# Side-chain edits in a minibinder for a periplasmic heavy metal sensor

The surface covered by the binder was a largely helical stretch of a periplasmic heavy metal sensor from Bacteroidota, mixing charged side chains with aromatic and aliphatic ones. The binder was a 70-residue miniprotein with three helices.

Target sequence: MKPKLLITLTLLFFFGTLTAQQRGSRFSKEEVMNRKWTIISEKINASAEDLAKIEPIFRETEEELWNLLAKNREVYRNSRRANAPGSTNFEAINEAMVNFEVENANIHKNYYLKLKKVVSAEVINKLLRAEKEYQRELMQRTAQPRGETRGQREQGRQ

Starting binder sequence: MSELKIEFQEAAFDYVEYMIERGNPAALEAYEILFGVQQYLASVNSPEDEKTIRKALKNLRKEFKELKKQ

This is the structural model for those sequences.
Amino acid sequence: MKPKLLITLTLLFFFGTLTAQQRGSRFSKEEVMNRKWTIISEKINASAEDLAKIEPIFRETEEELWNLLAKNREVYRNSRRANAPGSTNFEAINEAMVNFEVENANIHKNYYLKLKKVVSAEVINKLLRAEKEYQRELMQRTAQPRGETRGQREQGRQ
Amino acid sequence: MSELKIEFQEAAFDYVEYMIERGNPAALEAYEILFGVQQYLASVNSPEDEKTIRKALKNLRKEFKELKKQ
């Protein structure tokens, strides 16, 4: 009960602001969202008026993506836990892969359609590029060995 | 690739949950990585991307293992 309740509350943002204990709640997806927004808004060099129109749409979309990630995780966890030798629930795994791709694409399409109503195509292009760059930078940082004493890059090592 | 993406997603969620439960101040960065990486994974399919994902997974598991020793 507790673990499932905590996951549900996190998906509904309660974990990040209201119901979580001090030790578990001092980080929040709101803080991540704020940091991401700051980085992206600085990259796109859009007017304050355009940024004001984008931000609520951006934040709504980020919430939908977090909810999708949490739902998808539960499917994978349940499918793997039921896995005994020779009895993997491949149907559940396959459905999770397909459903995630469809739902993720639909969320991004709706994001684009909402933005299209309020800002120019050029601003949207800058925004979408900045978001892809942000995601790539996070992945590259995760793929690098942690530690300042390592001067080598992943690609430059054996 | 699909199996690698699933494996990474699960490892990242476990890592983030562990940091949240411990009140680790790096939980914010871990959440940021989980979210950004999932969007990256949704958009990539090349052999070069697969190599990058495998490296990231290895690093994440190494960091999680080290964190658990504390």

All structures and effects described here were computed, with each predicted complex assessed at its interface, and none was measured. Each mutant was compared with the parent sequence, meaning the best design up to that point, and only an edit that improved on it was carried forward.

## 1. Mutant F35Y

Phe35, in the binder's second helix, packed against the target's Trp66. On this prediction, F35Y made binding no different. The tyrosine kept Trp66, reached Leu65 and hydrogen-bonded to Glu62. However, the binder shifted and its Gln9 lost a hydrogen bond to target Asn72, so gains and losses may have cancelled.

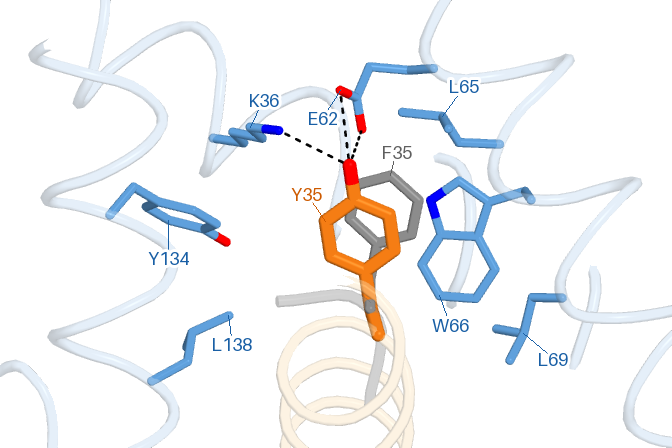
F35Y near target Glu62, Leu65 and Trp66, with the old side chain in gray, the new one in orange and target residues in blue. Each close-up shows one of several predicted models, with close polar atoms joined by dashes; only those that persist from model to model count as bonds in the text.

## 2. Mutant K51R

Lys51, in the binder's third helix, had no steady contact with the target. Engineered into the parent sequence, K51R preserved predicted binding. Arginine found no lasting partner either, as might be expected of a swap that kept the charge at an unengaged position.

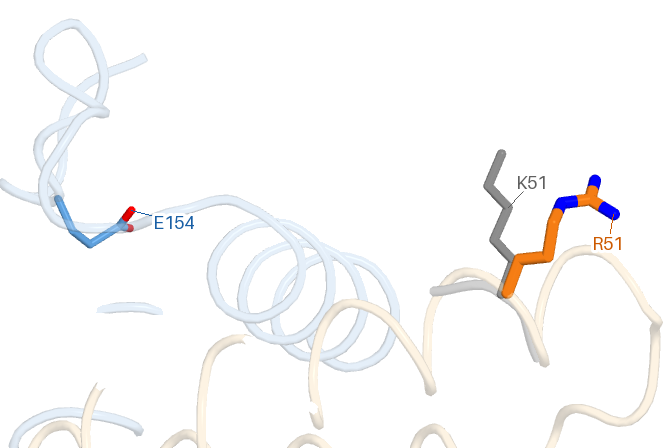
K51R, shown with target Glu154.

## 3. Mutant A56S

The binder's Ala56, also in the third helix, lay against target Thr142 and Ala143. The computed verdict on A56S was reduced binding. The mutant could not be placed reliably on the target, so its contacts were unknown. Possibly this close approach left a hydroxyl without room or a hydrogen-bonding partner.

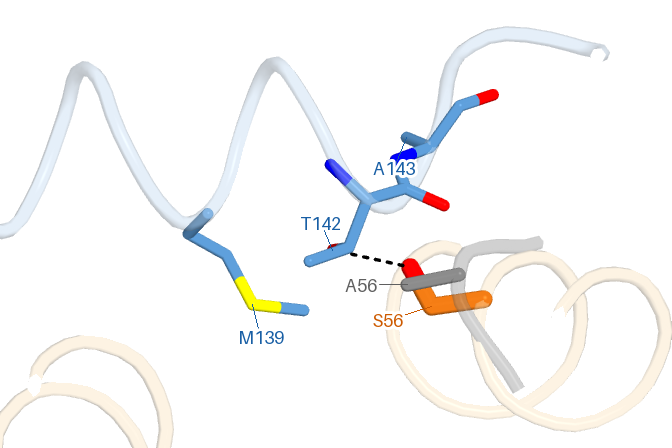
A56S beside target Met139, Thr142 and Ala143.

## 4. Mutant Q38F

Gln38, in the binder's second helix, rested on target Leu69. In the model, Q38F kept affinity essentially unchanged. Phenylalanine touched the same leucine, and elsewhere binder Asp14 gained a salt bridge to target Arg80. The ring apparently offered little that the glutamine had not supplied.

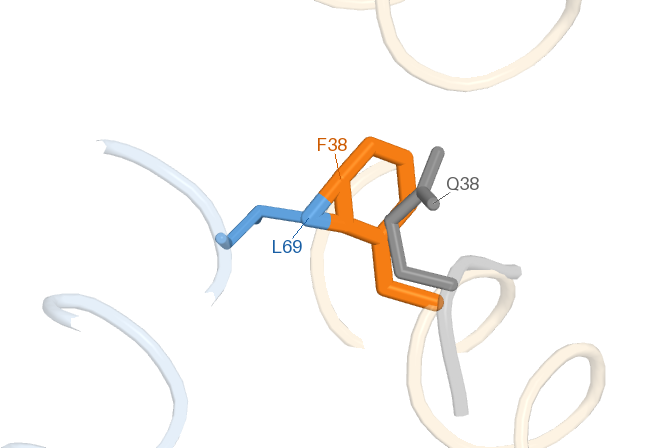
Q38F beside target Leu69.

## 5. Mutant I20E

Ile20, in the binder's first helix, touched the target's Gly24. On this prediction, I20E made binding stronger, and the mutant became the parent sequence.

The glutamate formed a salt bridge with target Arg73, and the binder settled into a new position. Its Phe13 gained packing against target Asn72 and Tyr76, and its Asp14 hydrogen-bonded to Tyr76, although the salt bridge from binder Glu10 to target Arg80 was lost. An acid probably suited this arginine-rich patch better than a hydrocarbon, and the rearrangement may have contributed too.

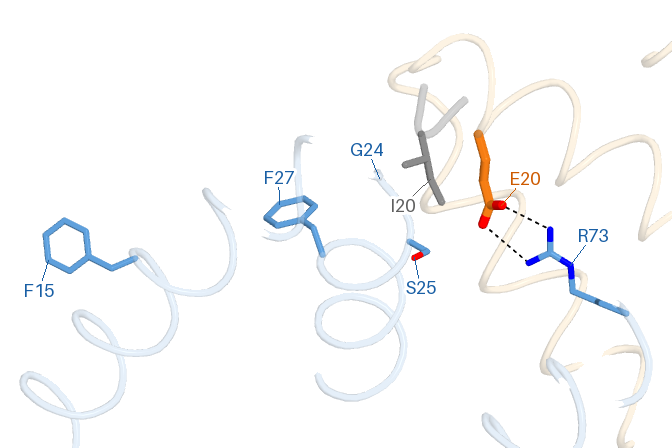
I20E with target Gly24, Ser25, Phe27 and Arg73.

## 6. Mutant Y40F

The binder's Tyr40, in the second helix, lay across target Gln135, Arg136 and Met139. Introduced into the new parent sequence, Y40F was predicted to preserve binding. Phenylalanine retained the same neighbors, suggesting that the ring did the packing and the hydroxyl was dispensable.

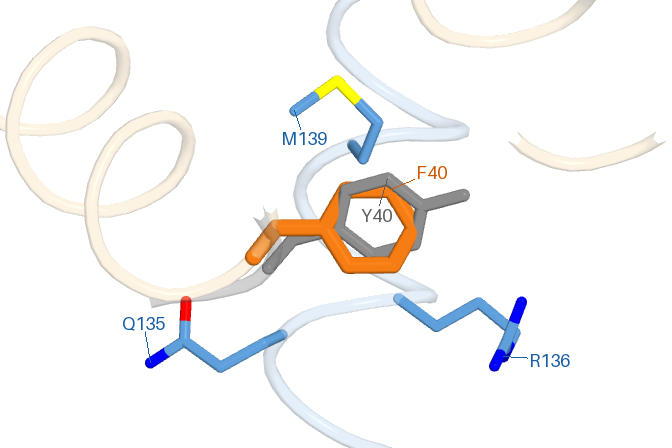
Y40F against target Gln135, Arg136 and Met139.

## 7. Mutant Q39Y

Next door, binder Gln39 hydrogen-bonded to target Asn104 and His108 while packing against Leu65 and Gln135. The modelled verdict on Q39Y was reduced binding. Tyrosine leaned on target Lys132 and Gln135 without those hydrogen bonds, and the binder moved, separating its Asp14 from target Tyr76. A rigid ring probably could not reproduce the reach and bonding geometry of the amide.

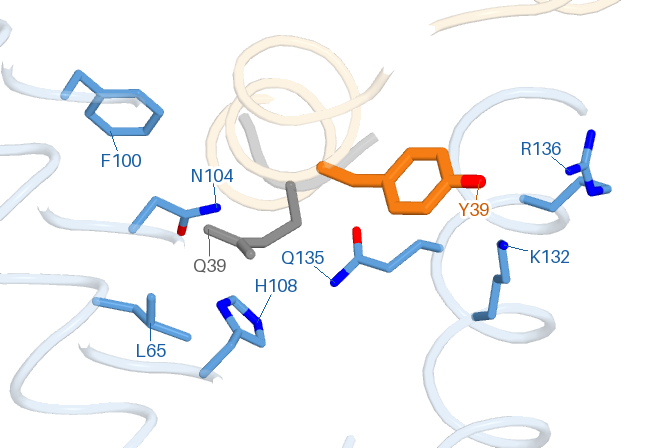
Q39Y among target Leu65, Asn104, His108, Lys132 and Gln135.

## 8. Mutant F8W

Phe8, in the binder's first helix, packed against target Met139. The F8W edit lowered computed affinity. Tryptophan only grazed target Thr142, and the binder shifted, losing the contacts of its Phe13 with target Asn72 and its Asp14 with target Tyr76. The larger ring may have been hard to accommodate without displacing the helix.

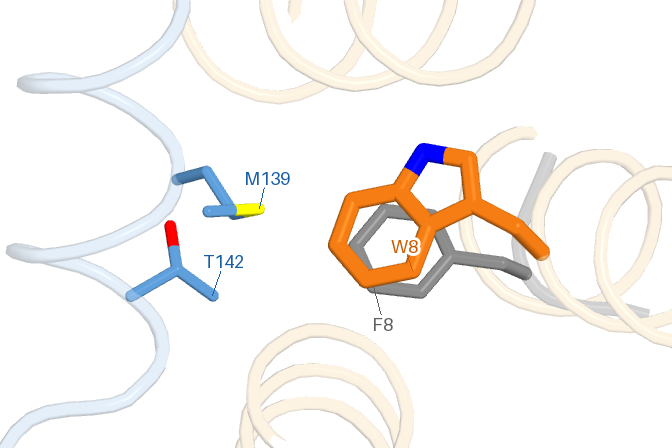
F8W near target Met139 and Thr142.

## 9. Mutant A42Q

Ala42, in the binder's second helix, touched target Phe100. On this prediction, A42Q left binding about the same. Glutamine stayed against the ring but made no hydrogen bond to the target, so the site seemed to accept a longer side chain without rewarding it.

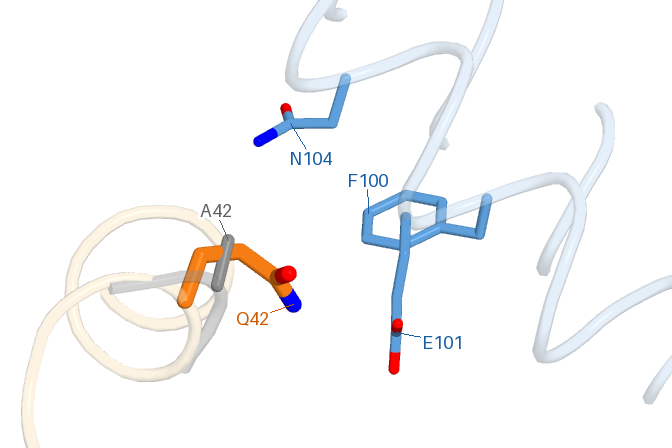
A42Q with target Phe100, Glu101 and Asn104.

## 10. Mutant E17G

The binder's Glu17, in the first helix, formed a salt bridge with target Arg77. Engineered into the parent sequence, E17G loosened predicted binding. Glycine made only marginal contact with target Arg73. Binder Glu20 picked up Arg77, but this apparently did not compensate for the missing acid. Glycine also tends to destabilize helices, which may have added to the cost.

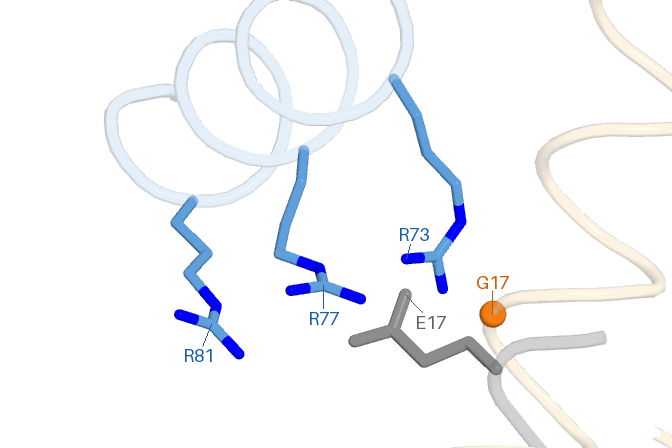
E17G facing target Arg73, Arg77 and Arg81.

## 11. Mutant Y31M

Tyr31, in the binder's second helix, contacted target Ser25, Ser28 and Trp66. The computed verdict on Y31M was unchanged binding. Methionine kept only Trp66, which suggested that a flexible hydrophobic chain could do the ring's job and that the serine contacts contributed little.

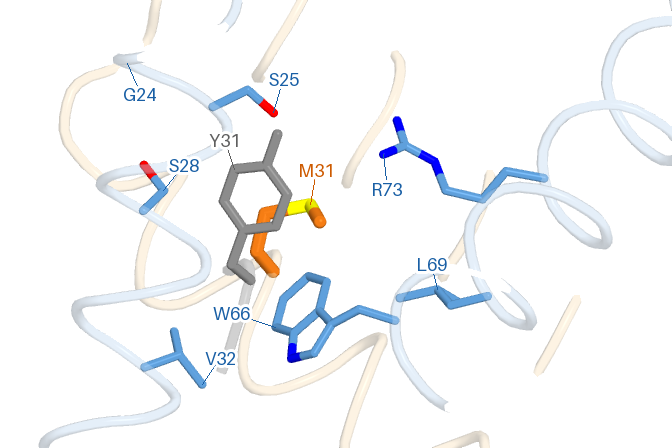
Y31M with target Ser25, Ser28 and Trp66.

## 12. Mutant Q38R

In the current parent sequence, binder Gln38 packed against target Leu69 and Phe100. Modelling indicated that Q38R lowered affinity. Arginine kept only Phe100, and binder Phe13 lost its hold on target Leu69 and Asn72. Since phenylalanine had been tolerated here in the starting design, the likelier problem was a long, charged side chain on a hydrophobic patch, more than bulk alone.

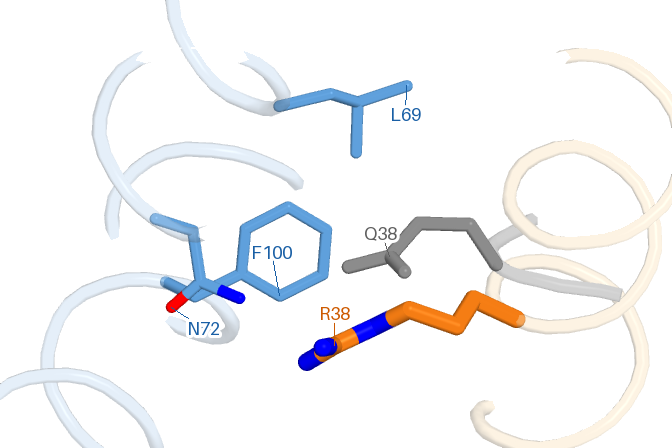
Q38R near target Leu69, Asn72 and Phe100.

## 13. Mutant Y40D

Y40D replaced the binder tyrosine that covered target Gln135, Arg136 and Met139. On this prediction, the edit made binding much weaker. No dependable arrangement of the complex emerged. Together with the tolerance for phenylalanine, this suggested a need for broad nonpolar packing, which a short, charged aspartate could not provide even with an arginine nearby.

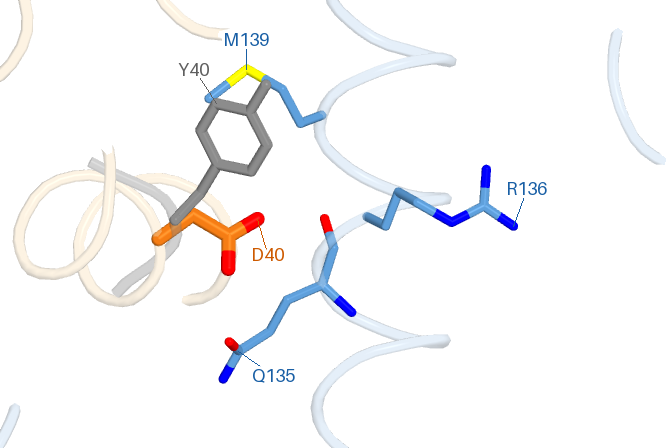
Y40D with target Gln135, Arg136 and Met139.

## 14. Mutant F13R

Phe13, in the binder's first helix, nestled among target Leu69, Asn72, Arg73 and Tyr76. Placed in the parent sequence, F13R was predicted to loosen binding. Arginine retained only Arg73 and Tyr76, while binder Glu10 and Asp14 both lost contact with that tyrosine. The edit probably suffered both from removing a well-seated ring and from adding positive charge to a basic surface.

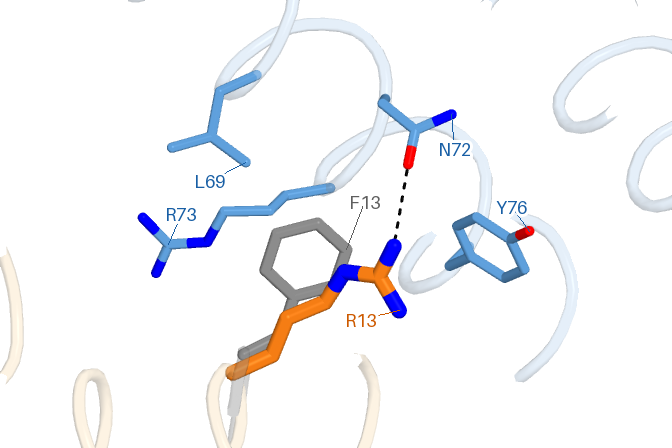
F13R among target Leu69, Asn72, Arg73 and Tyr76.

## 15. Mutant E20R

The binder's Glu20 was paired with target Arg73 in a salt bridge. The modelled verdict on E20R was reduced binding. The new arginine sat close to Arg73, putting like charges where opposite ones had been. Glutamate had now outperformed both isoleucine and arginine, supporting the inference that this position favored negative charge.

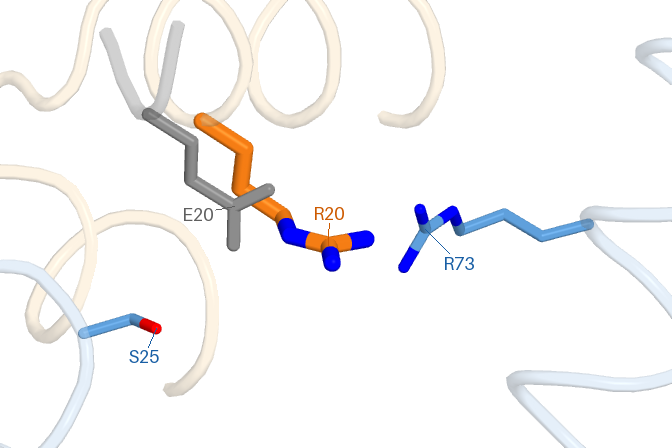
E20R near target Ser25 and Arg73.

## 16. Mutant E63Y

Glu63, in the binder's third helix, formed salt bridges with target Arg146 and Arg150. In the calculation, E63Y lowered affinity. Tyrosine packed against Arg146 and hydrogen-bonded to the backbone of target Gln144 and Arg146, but the salt bridges disappeared, as did one from binder Glu29 to Arg150. Neutral hydrogen bonds seemed a poor exchange for charge pairing in this basic segment.

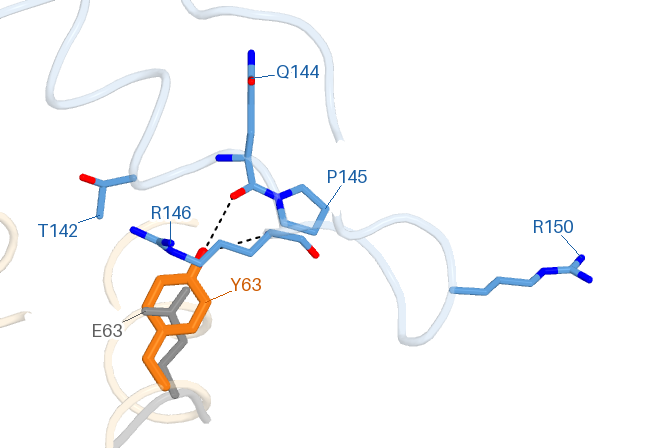
E63Y alongside target Gln144, Arg146 and Arg150.

## 17. Mutant E32I

Glu32, in the binder's second helix, formed salt bridges with target Arg35 and Arg141, hydrogen-bonded to Tyr134 and packed against Val32 and Leu138. On this prediction, E32I made binding no different. Isoleucine kept only target Val32. Elsewhere, binder Tyr31 gained packing on target Leu69 and Arg73, and binder Asp49 paired with target Arg136. These gains may have offset the losses, but the contacts did not clearly explain the result.

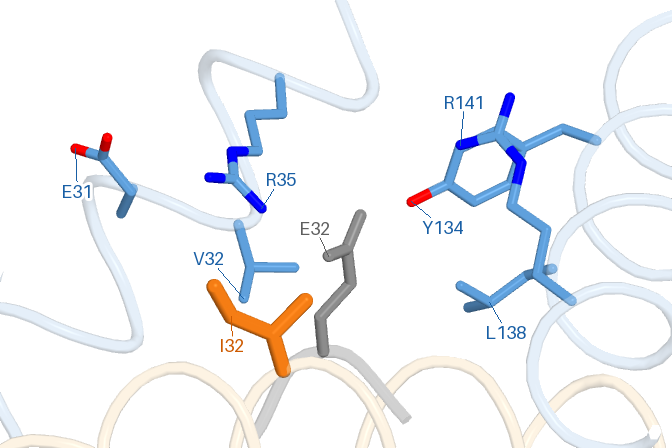
E32I with target Val32, Arg35, Tyr134, Leu138 and Arg141.

## 18. Mutant L28H

Leu28, in the binder's second helix, touched target Ser28, Glu31 and Val32. Engineered into the parent sequence, L28H preserved computed binding. Histidine contacted only Ser28, so the leucine's wider packing was probably a minor part of the interface.

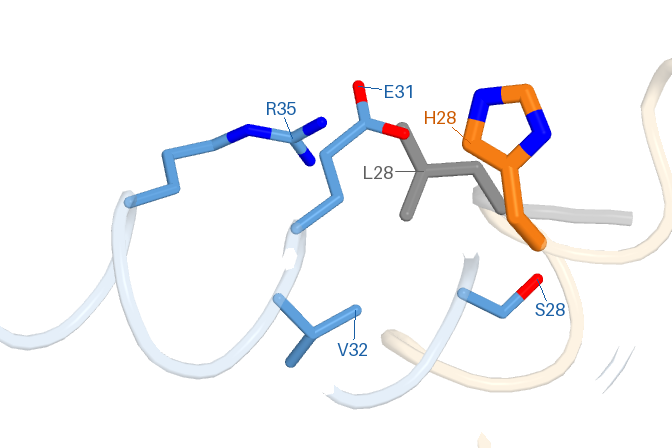
L28H near target Ser28, Glu31 and Val32.

## 19. Mutant G36Q

Gly36, in the binder's second helix, only brushed target Gln135 and Leu138. The predicted verdict on G36Q was greatly improved binding, and the edit was kept.

The glutamine hydrogen-bonded to target Lys36, Glu62 and Gln135 and packed against Lys36, Tyr134, Gln135 and Leu138. The binder shifted, so that its Glu29 exchanged target Arg150 for Arg35, its Tyr31 reached target Leu69 and Arg73, and its Phe8 left target Met139. Glycine had probably left a gap lined with polar groups. An amide, which both donates and accepts hydrogen bonds, could fill it and link separate target helices. Replacing glycine may also have steadied the binder's own helix.

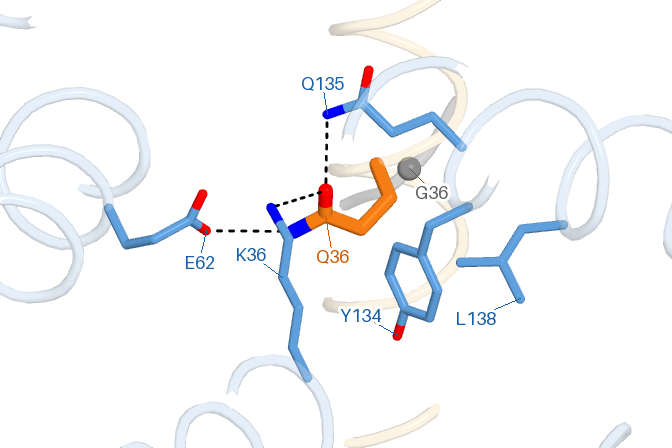
G36Q among target Lys36, Glu62, Tyr134, Gln135 and Leu138.

## The resulting design

The best design overall was I20E/G36Q. It was predicted to bind far better than the starting sequence, with a confidently modelled interface.

Final binder sequence: MSELKIEFQEAAFDYVEYMEERGNPAALEAYEILFQVQQYLASVNSPEDEKTIRKALKNLRKEFKELKKQ

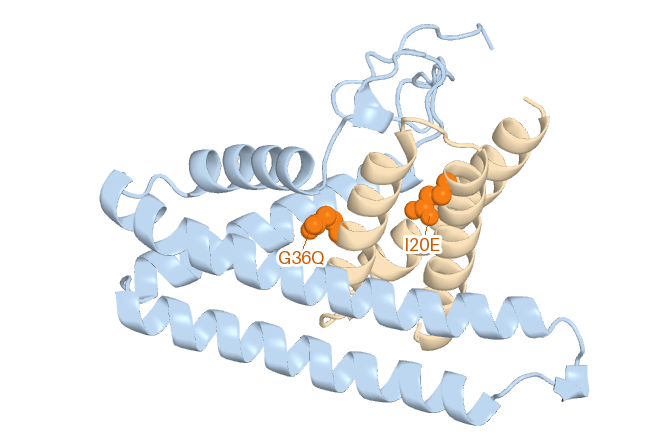
The whole final complex, with the target in pale blue, the binder in pale orange and the side chains changed from the start as orange spheres.

## What this target wants from a binder

On the binder's first helix, the predictions favored an aromatic ring with acids close by. Phe13 packed among target Leu69, Asn72, Arg73 and Tyr76, while Glu17 and Glu20 met the positive charge of target Arg73 and Arg77. Arginine at 13 or 20, glycine at 17 and tryptophan at 8 were disfavored.

On the second helix, they favored glutamine at 36, reaching target Lys36, Glu62 and Gln135, and glutamine at 39, bonded to target Asn104 and His108. Position 40 did well with tyrosine or phenylalanine over target Met139. The choices to avoid were glycine at 36, arginine at 38, tyrosine at 39 and especially aspartate at 40.

On the third helix, they favored alanine over serine at 56, against target Thr142 and Ala143, and glutamate over tyrosine at 63, beside target Arg146.

Binder positions 28, 31, 32, 35, 42 and 51 each accepted the substitution tried, although all were tested before G36Q moved the binder. Overall, the predictions favored keeping the aromatic packing, facing the target's arginines with acids where the geometry allowed, and filling its polar gap with a side chain able to hydrogen-bond.